# Designing a minibinder against a hemerythrin-like protein

The target is a hemerythrin-like domain-containing protein from Campylobacterota, possibly just one domain of it: MIKEFMTEDHRACDNLYAPVEEAIGQGDFEKALELFTPFKEAMLKHFAMEEEVLFPKMEEFIGGGEGPTYVMRMEHAQIRSILDQMGEAITAKDKQKALGFGETFMIMTQQHNMKEEQILYTMAENLPLDKEKILHNMQEVKI

The starting minibinder has 63 residues: MKLMIRVIQEFRRVIKRLRPSSDEEAEAIIRAVARKNGVDLNSQRFRDLHEIMMQMYKIMYGN

This is the structural model for those sequences.
């Protein structure tokens, strides 16, 4: 259930991003910023569900040191930085920078999501976690 | 539960140190860590632990 819920959330975030990229390409920065705001919020909520609920529970078994959840947390920090720079470029109406950060975002997120969907979420389901409680708590996370 | 946690966390520390570069190397490390902790390699417990340890290796160092 964790894998299906979180994979669907990845697709929802992808769907929110596509019109942001289109608006940037058309030079419609007011629309791009309007669409970017809820997209960034969805991405940050996705990361918060993992970092505040899922990963701490996994770390009870795999440890809090440098392991698979640490790798994911580092990639979240990199993606947050790209999202910040994309927002700044959109606000500045800098199409070249916004598209460049958008390309970097797409590449990094695709690789990140693939590791989570194919490996990390399956690992979470293989650990003796209270999966129903974790799903409930993730849906209550506020940004 | 204590055995699972001990085996998994020892494996994490070992592969951080050794940085296995192939599935075969990771498999050898998995078996060595399990044996050191008294896990029967023919048991269901080993099959469950093996899956988790291989998944950990794949995220950290896999291709």
């Amino acid at each position: 259930m964790i894998k299906e819920f979180m994979t669907e959330d990845h697709r929802a975030c992808d769907n929110l991003y596509a019109p942001v990229e289109e608006a940037i390409g058309q030079g419609d920065f007011e629309k791009a910023l309007e669409l970017f705001t809820p997209f960034k919020e969805a991405m940050l909520k996705h990361f918060a569900m993992e970092e505040e609920v899922l990963f701490p529970k996994m770390e009870e078994f795999i440890g809090g040191g440098e392991g698979p959840t640490y790798v994911m947390r580092m990639e979240h920090a990199q993606i947050r930085s790209i999202l910040d720079q994309m927002g700044e470029a959109i606000t500045a109406k800098d199409k070249q920078k916004a598209l460049g950060f958008g390309e970097t975002f797409m590449i990094m997120t695709q690789q990140h999501n693939m590791k989570e969907e194919q490996i990390l979420y399956t690992m979470a389901e293989n650990l003796p976690l209270d999966k129903e409680k974790i799903l409930h708590n993730m849906q209550e996370v506020k940004i | 539960m204590k055995l699972m946690i001990r085996v998994i966390q020892e494996f994490r520390r070992v592969i951080k140190r050794l940085r296995p570069s192939s599935d075969e190397e990771a498999e050898a490390i998995i078996r060595a860590v399990a044996r050191k902790n008294g896990v029967d390699l023919n048991s269901q417990r080993f099959r469950d632990l093996h899956e988790i340890m291989m998944q950990m290796y794949k995220i950290m160092y896999g291709n």

The site on the target includes F61 and I62 at the end of a helix, a glycine-rich loop leading to P68, and a second stretch from I119 to P128. Binder helix 1 lies against F61, I62 and the loop, while helix 3 spans P68 and the second stretch. All structures and binding changes here are computed predictions, not laboratory measurements.

Every mutation is in the binder, and each mutant is compared with its parent, the best design up to that point.

1. What happens when helix 3 takes I59T and M60R? The mutant underperforms badly in silico and cannot be placed reliably on the target. In the parent, I59 rests against target P68, I119 and L120, and M60 against target G67 and P68. A hydroxyl and a charge probably suit this nonpolar patch poorly, though their effects cannot be separated.

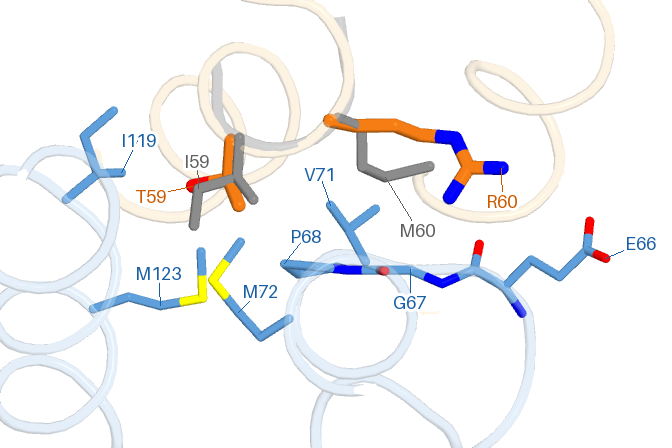
I59T and M60R laid onto the parent's pose near target G67, P68 and I119, with old side chains gray, new ones orange and target residues blue. The close-ups each come from a single predicted structure, whose polar contacts are dashed; the text follows the consensus of the predictions, so the two can differ.

2. Does M1N, at the binder's tip, make a difference? It outperforms the parent in silico and is carried forward. Methionine lies against target F61 and P128, whereas the smaller, polar asparagine only grazes them. The contacts do not explain the gain.

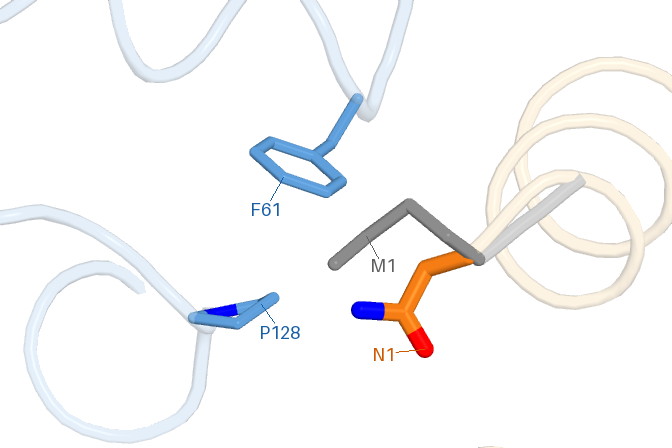
M1N beside target F61 and P128.

3. How do I5T and I52E fare together? They underperform by a wide margin. In helix 1, threonine keeps little of isoleucine's contact with target F61. In helix 3, position 52 shifts from target N126 and L127 to M123 and L127, setting a charge against hydrophobic side chains. Either change could be responsible.

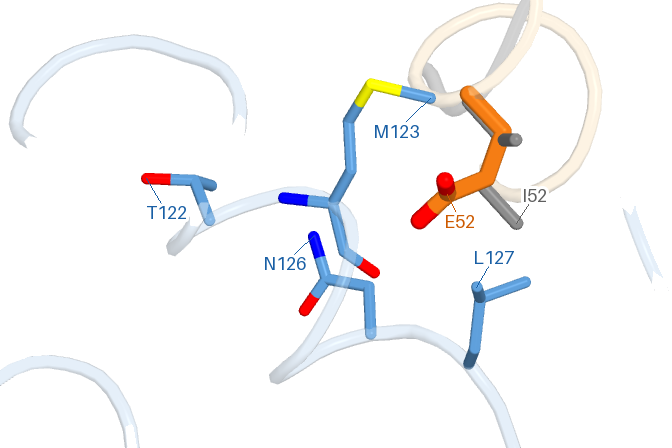
I52E near target M123, N126 and L127.

4. What does E51W do in helix 3? This mutant greatly underperforms in silico. Glutamate's hydrogen bond to target N126 gives way to a ring lying against target T122, M123 and N126. Binder I52 and Q55 each lose a contact, so the bulky tryptophan may be crowding its neighbours.

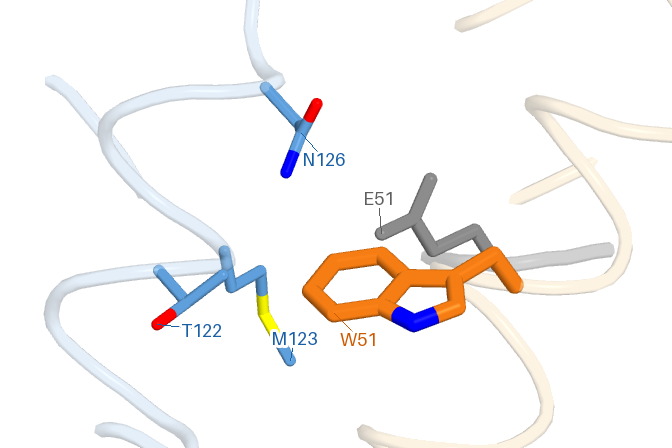
E51W beside target T122, M123 and N126.

5. And K58L, further along that helix? It outperforms the parent and replaces it. Both lysine and leucine merely brush target I119, so the contacts offer no clear reason. Leucine might steady the helix or remove an unhelpful charge at the interface's edge.

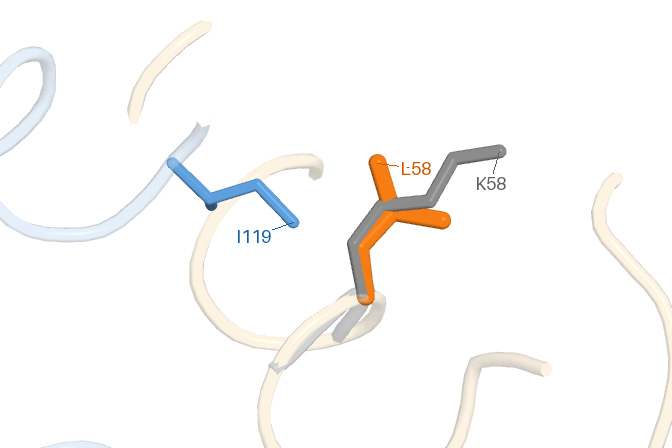
K58L near target I119.

6. What follows from pairing I8L with K16V in helix 1? The pair outperforms in silico, and both mutations are kept. Isoleucine meets target I62, while leucine reaches F61 as well. Valine stays against target E66 but gives up lysine's salt bridge, and binder Q9 moves its hydrogen bond from the backbone of target F61 to that of E60. Fuller hydrophobic coverage is a plausible cause, but neither mutation is tested alone.

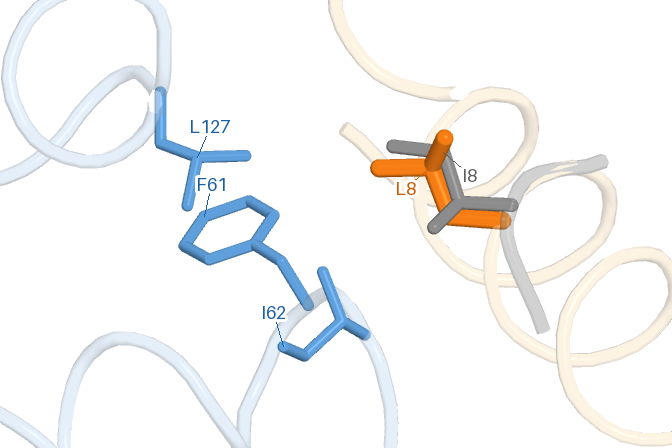
I8L near target F61, I62 and L127.

7. How does the design respond to M60G? The mutant underperforms the parent. Methionine covers target G67 and P68, whereas glycine, with no side chain, only just reaches target V71. Uncovering that surface probably costs predicted binding, and glycine may also loosen the end of helix 3.

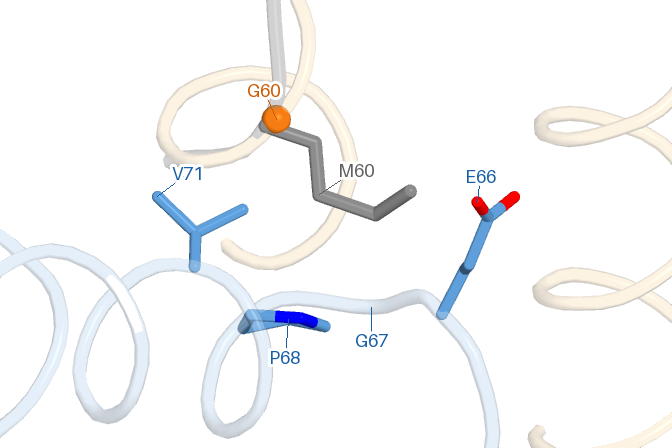
M60G near target G67, P68 and V71.

8. What about Q55T, in helix 3? It underperforms heavily in silico. Glutamine lies along target I119 and M123 and hydrogen-bonds to N126; threonine keeps only I119. Binder I52 also loses target M123. A short, branched side chain seems unable to span this gap.

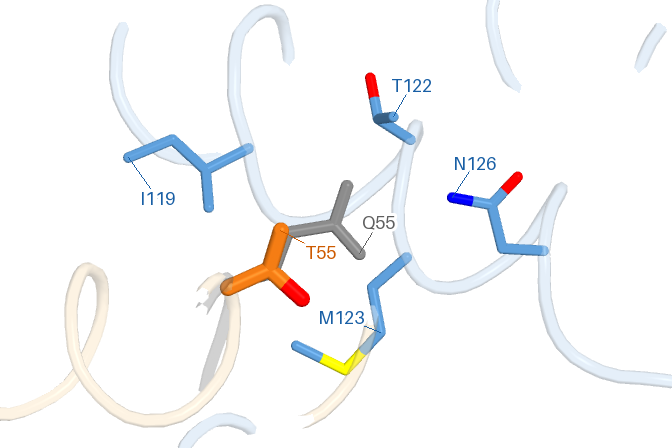
Q55T near target I119, M123 and N126.

9. Where do M4W and L8W leave the design? It underperforms by a long way. Position 4 keeps target P128 but loses F61, and position 8 keeps target F61 but trades I62 for L127. Binder Q9 also loses its hydrogen bond to the target backbone. Together, the large rings may keep helix 1 from seating properly.

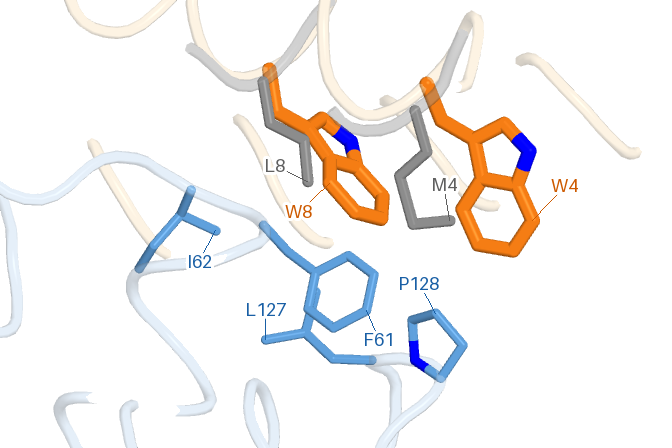
M4W and L8W around target F61, I62, L127 and P128.

10. What comes of R12F, opposite the glycine-rich loop? The mutant markedly underperforms in silico. Phenylalanine touches the whole target stretch from G63 to G67, but lacks arginine's hydrogen bond to the backbone of target I62. Glycines leave polar backbone exposed, which probably suits a flexible, charged partner better than a nonpolar ring. Touching more residues need not improve predicted binding.

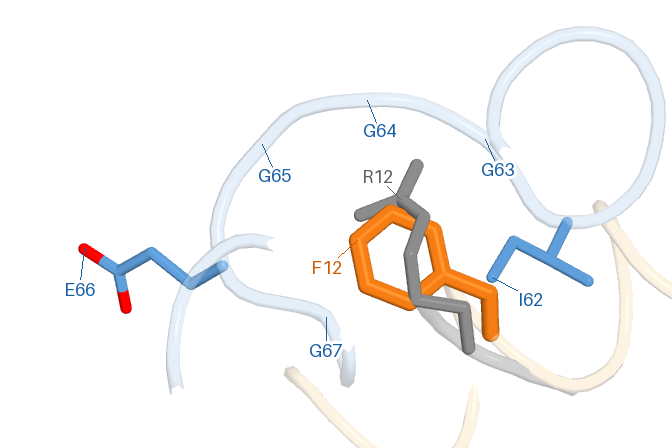
R12F beside target residues I62 through G67.

11. How does L8S combined with I59V compare? It underperforms severely. Serine keeps target I62 but loses F61, while valine retains isoleucine's target partners P68, I119 and L120. That casts suspicion on the small, polar serine, although a looser fit by valine cannot be excluded.

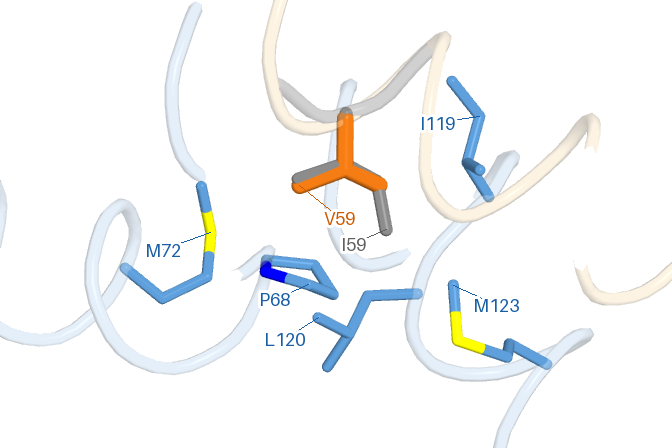
I59V near target P68, I119 and L120.

12. What if I5L accompanies L8A? This pair strongly underperforms in silico. Leucine at position 5 preserves the contact with target F61, but alanine at position 8 hardly reaches F61 and loses target I62. Too little bulk at position 8 is a reasonable reading, though it is not isolated.

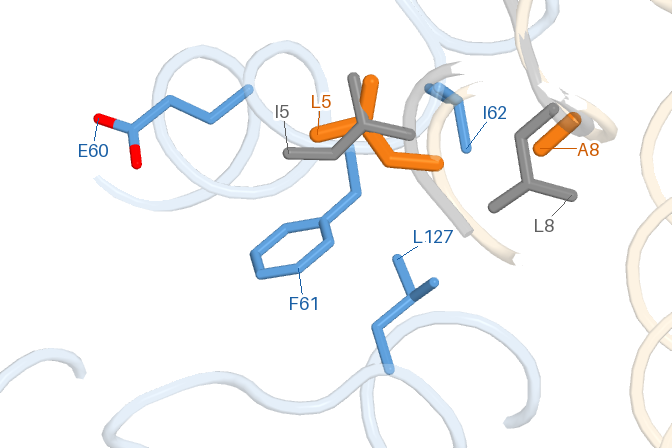
I5L and L8A near target F61 and I62.

13. Do L8Q and M60Y shift the prediction? The mutant underperforms drastically, and no dependable bound arrangement emerges. The parent sets L8 against target F61 and I62, and M60 against target G67 and P68. A polar amide at the first patch or a rigid ring at the second could be the problem.

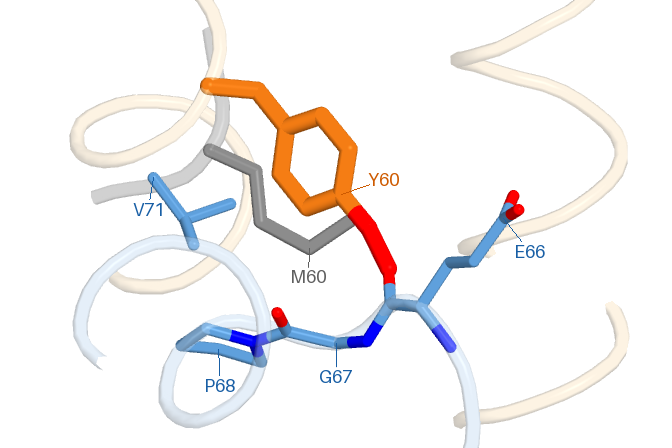
M60Y near target G67, P68 and V71.

14. What is the effect of Q55H? It roughly matches the parent in silico and is not adopted. Histidine keeps target I119 and M123 and adds T122, without the hydrogen bond to N126. Set beside Q55T, this suggests that reach matters more than that bond. Binder R12 also loses its hydrogen bond to target I62, with no evident net cost.

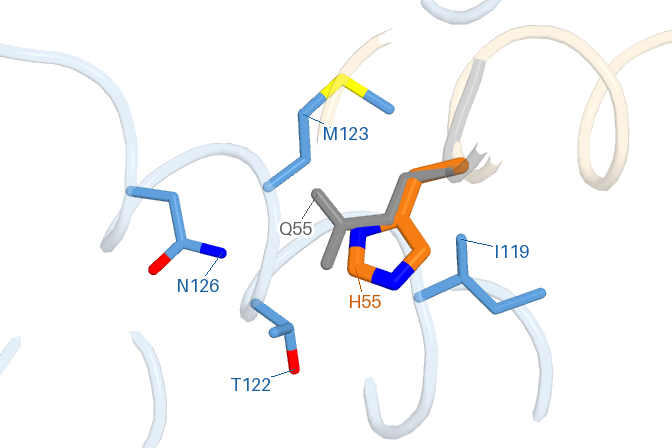
Q55H near target I119, T122, M123 and N126.

15. How does R12F behave alongside I52Q? The combination underperforms sharply, with no trustworthy placement on the target. R12F is already very costly alone, so little can be concluded about glutamine, which replaces an isoleucine nestled against target M123, N126 and L127.

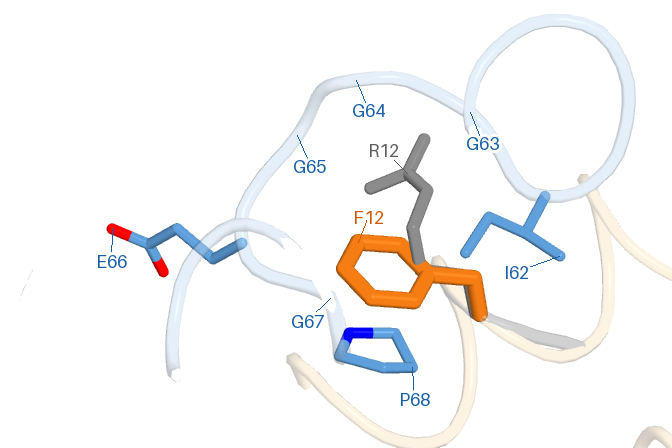
R12F laid onto the parent's pose, beside target residues I62 through P68.

16. What do M4V and Q55I bring? In silico they underperform by a large amount. Valine keeps target F61 but falls short of P128. Isoleucine loses the hydrogen bond to target N126 and meets I119, T122 and M123, just as the tolerated histidine does. The cost may therefore lie in the shortening at position 4, or in isoleucine's branched, nonpolar character.

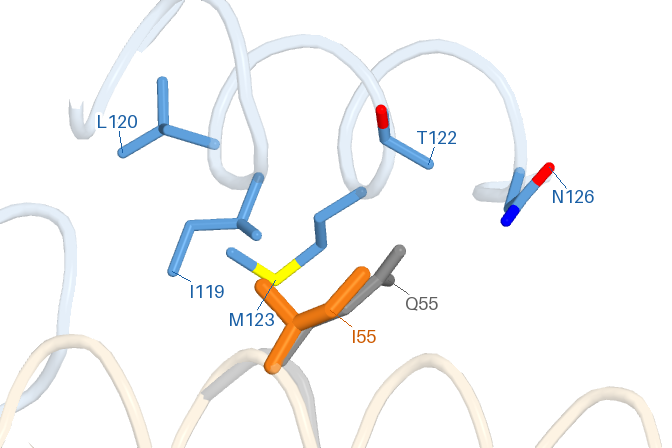
Q55I near target I119, T122, M123 and N126.

17. Does E51Q change anything? It performs about level with the parent, which stays in place. Glutamine only skims target N126, so glutamate's charge and hydrogen bond both appear dispensable. This supports bulk as the trouble with E51W.

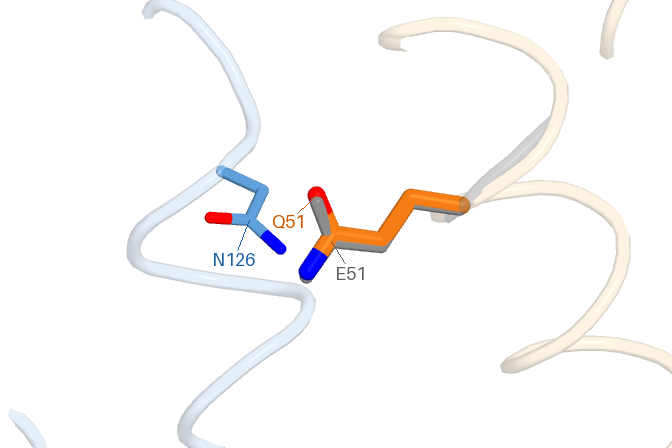
E51Q beside target N126.

18. How does helix 1 take R12P? The mutant underperforms in silico. Proline loses the hydrogen bond to target I62 and makes only faint contact there and at target E66 and G67. Binder L8 loses target F61, and binder I52 loses target L127, perhaps because proline distorts the helix. The contacts do not explain why it costs less than phenylalanine.

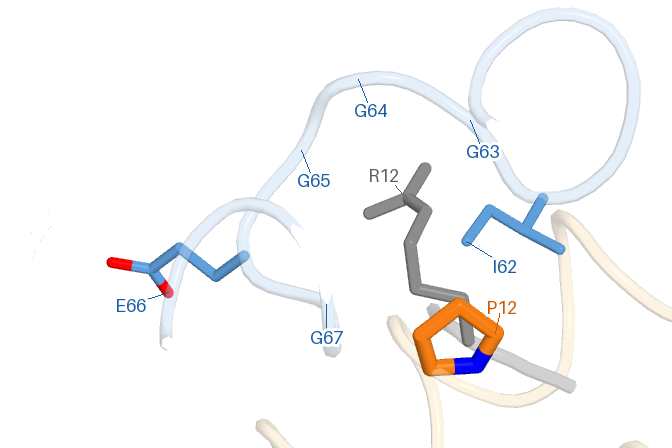
R12P beside target residues I62 through G67.

The best design of the series carries M1N, I8L, K16V and K58L. It far outperforms the start in silico and has a confidently predicted interface: NKLMIRVLQEFRRVIVRLRPSSDEEAEAIIRAVARKNGVDLNSQRFRDLHEIMMQMYLIMYGN

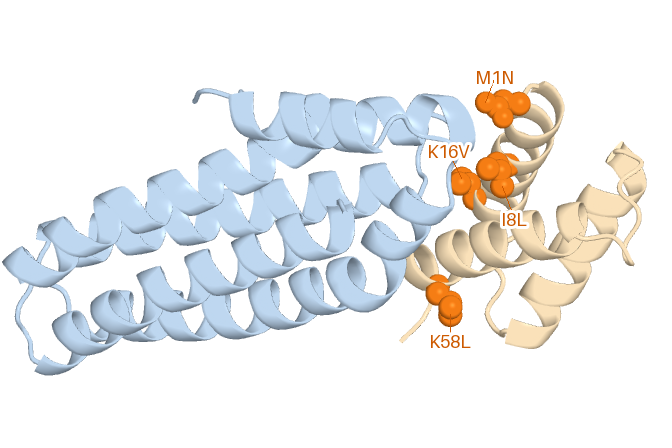
The whole final complex, with the target pale blue, the binder pale orange and side chains that differ from the start as orange spheres.

What does this target want from a binder? The predictions favor medium-sized hydrophobic side chains across both helices. In helix 1, L8 covers target F61 and I62, supported by binder M4 and I5. In helix 3, I52 meets target M123 and L127, while binder M56, I59 and M60 surround target P68. Of these binder positions, only 60 is tested alone, and 56 is never varied.

The predictions also favor polar side chains with reach: arginine at binder position 12 for the glycine-rich loop, and glutamine or histidine at 55 for target I119 and M123. At the edges they prefer asparagine at 1 and leucine at 58, accept glutamate or glutamine at 51, and do not require a salt bridge from 16.

They disfavor phenylalanine or proline at 12, tryptophan at 51, threonine at 55 and glycine at 60. Less directly, the paired mutants argue against making the hydrophobic positions polar, smaller or much bulkier, especially position 8.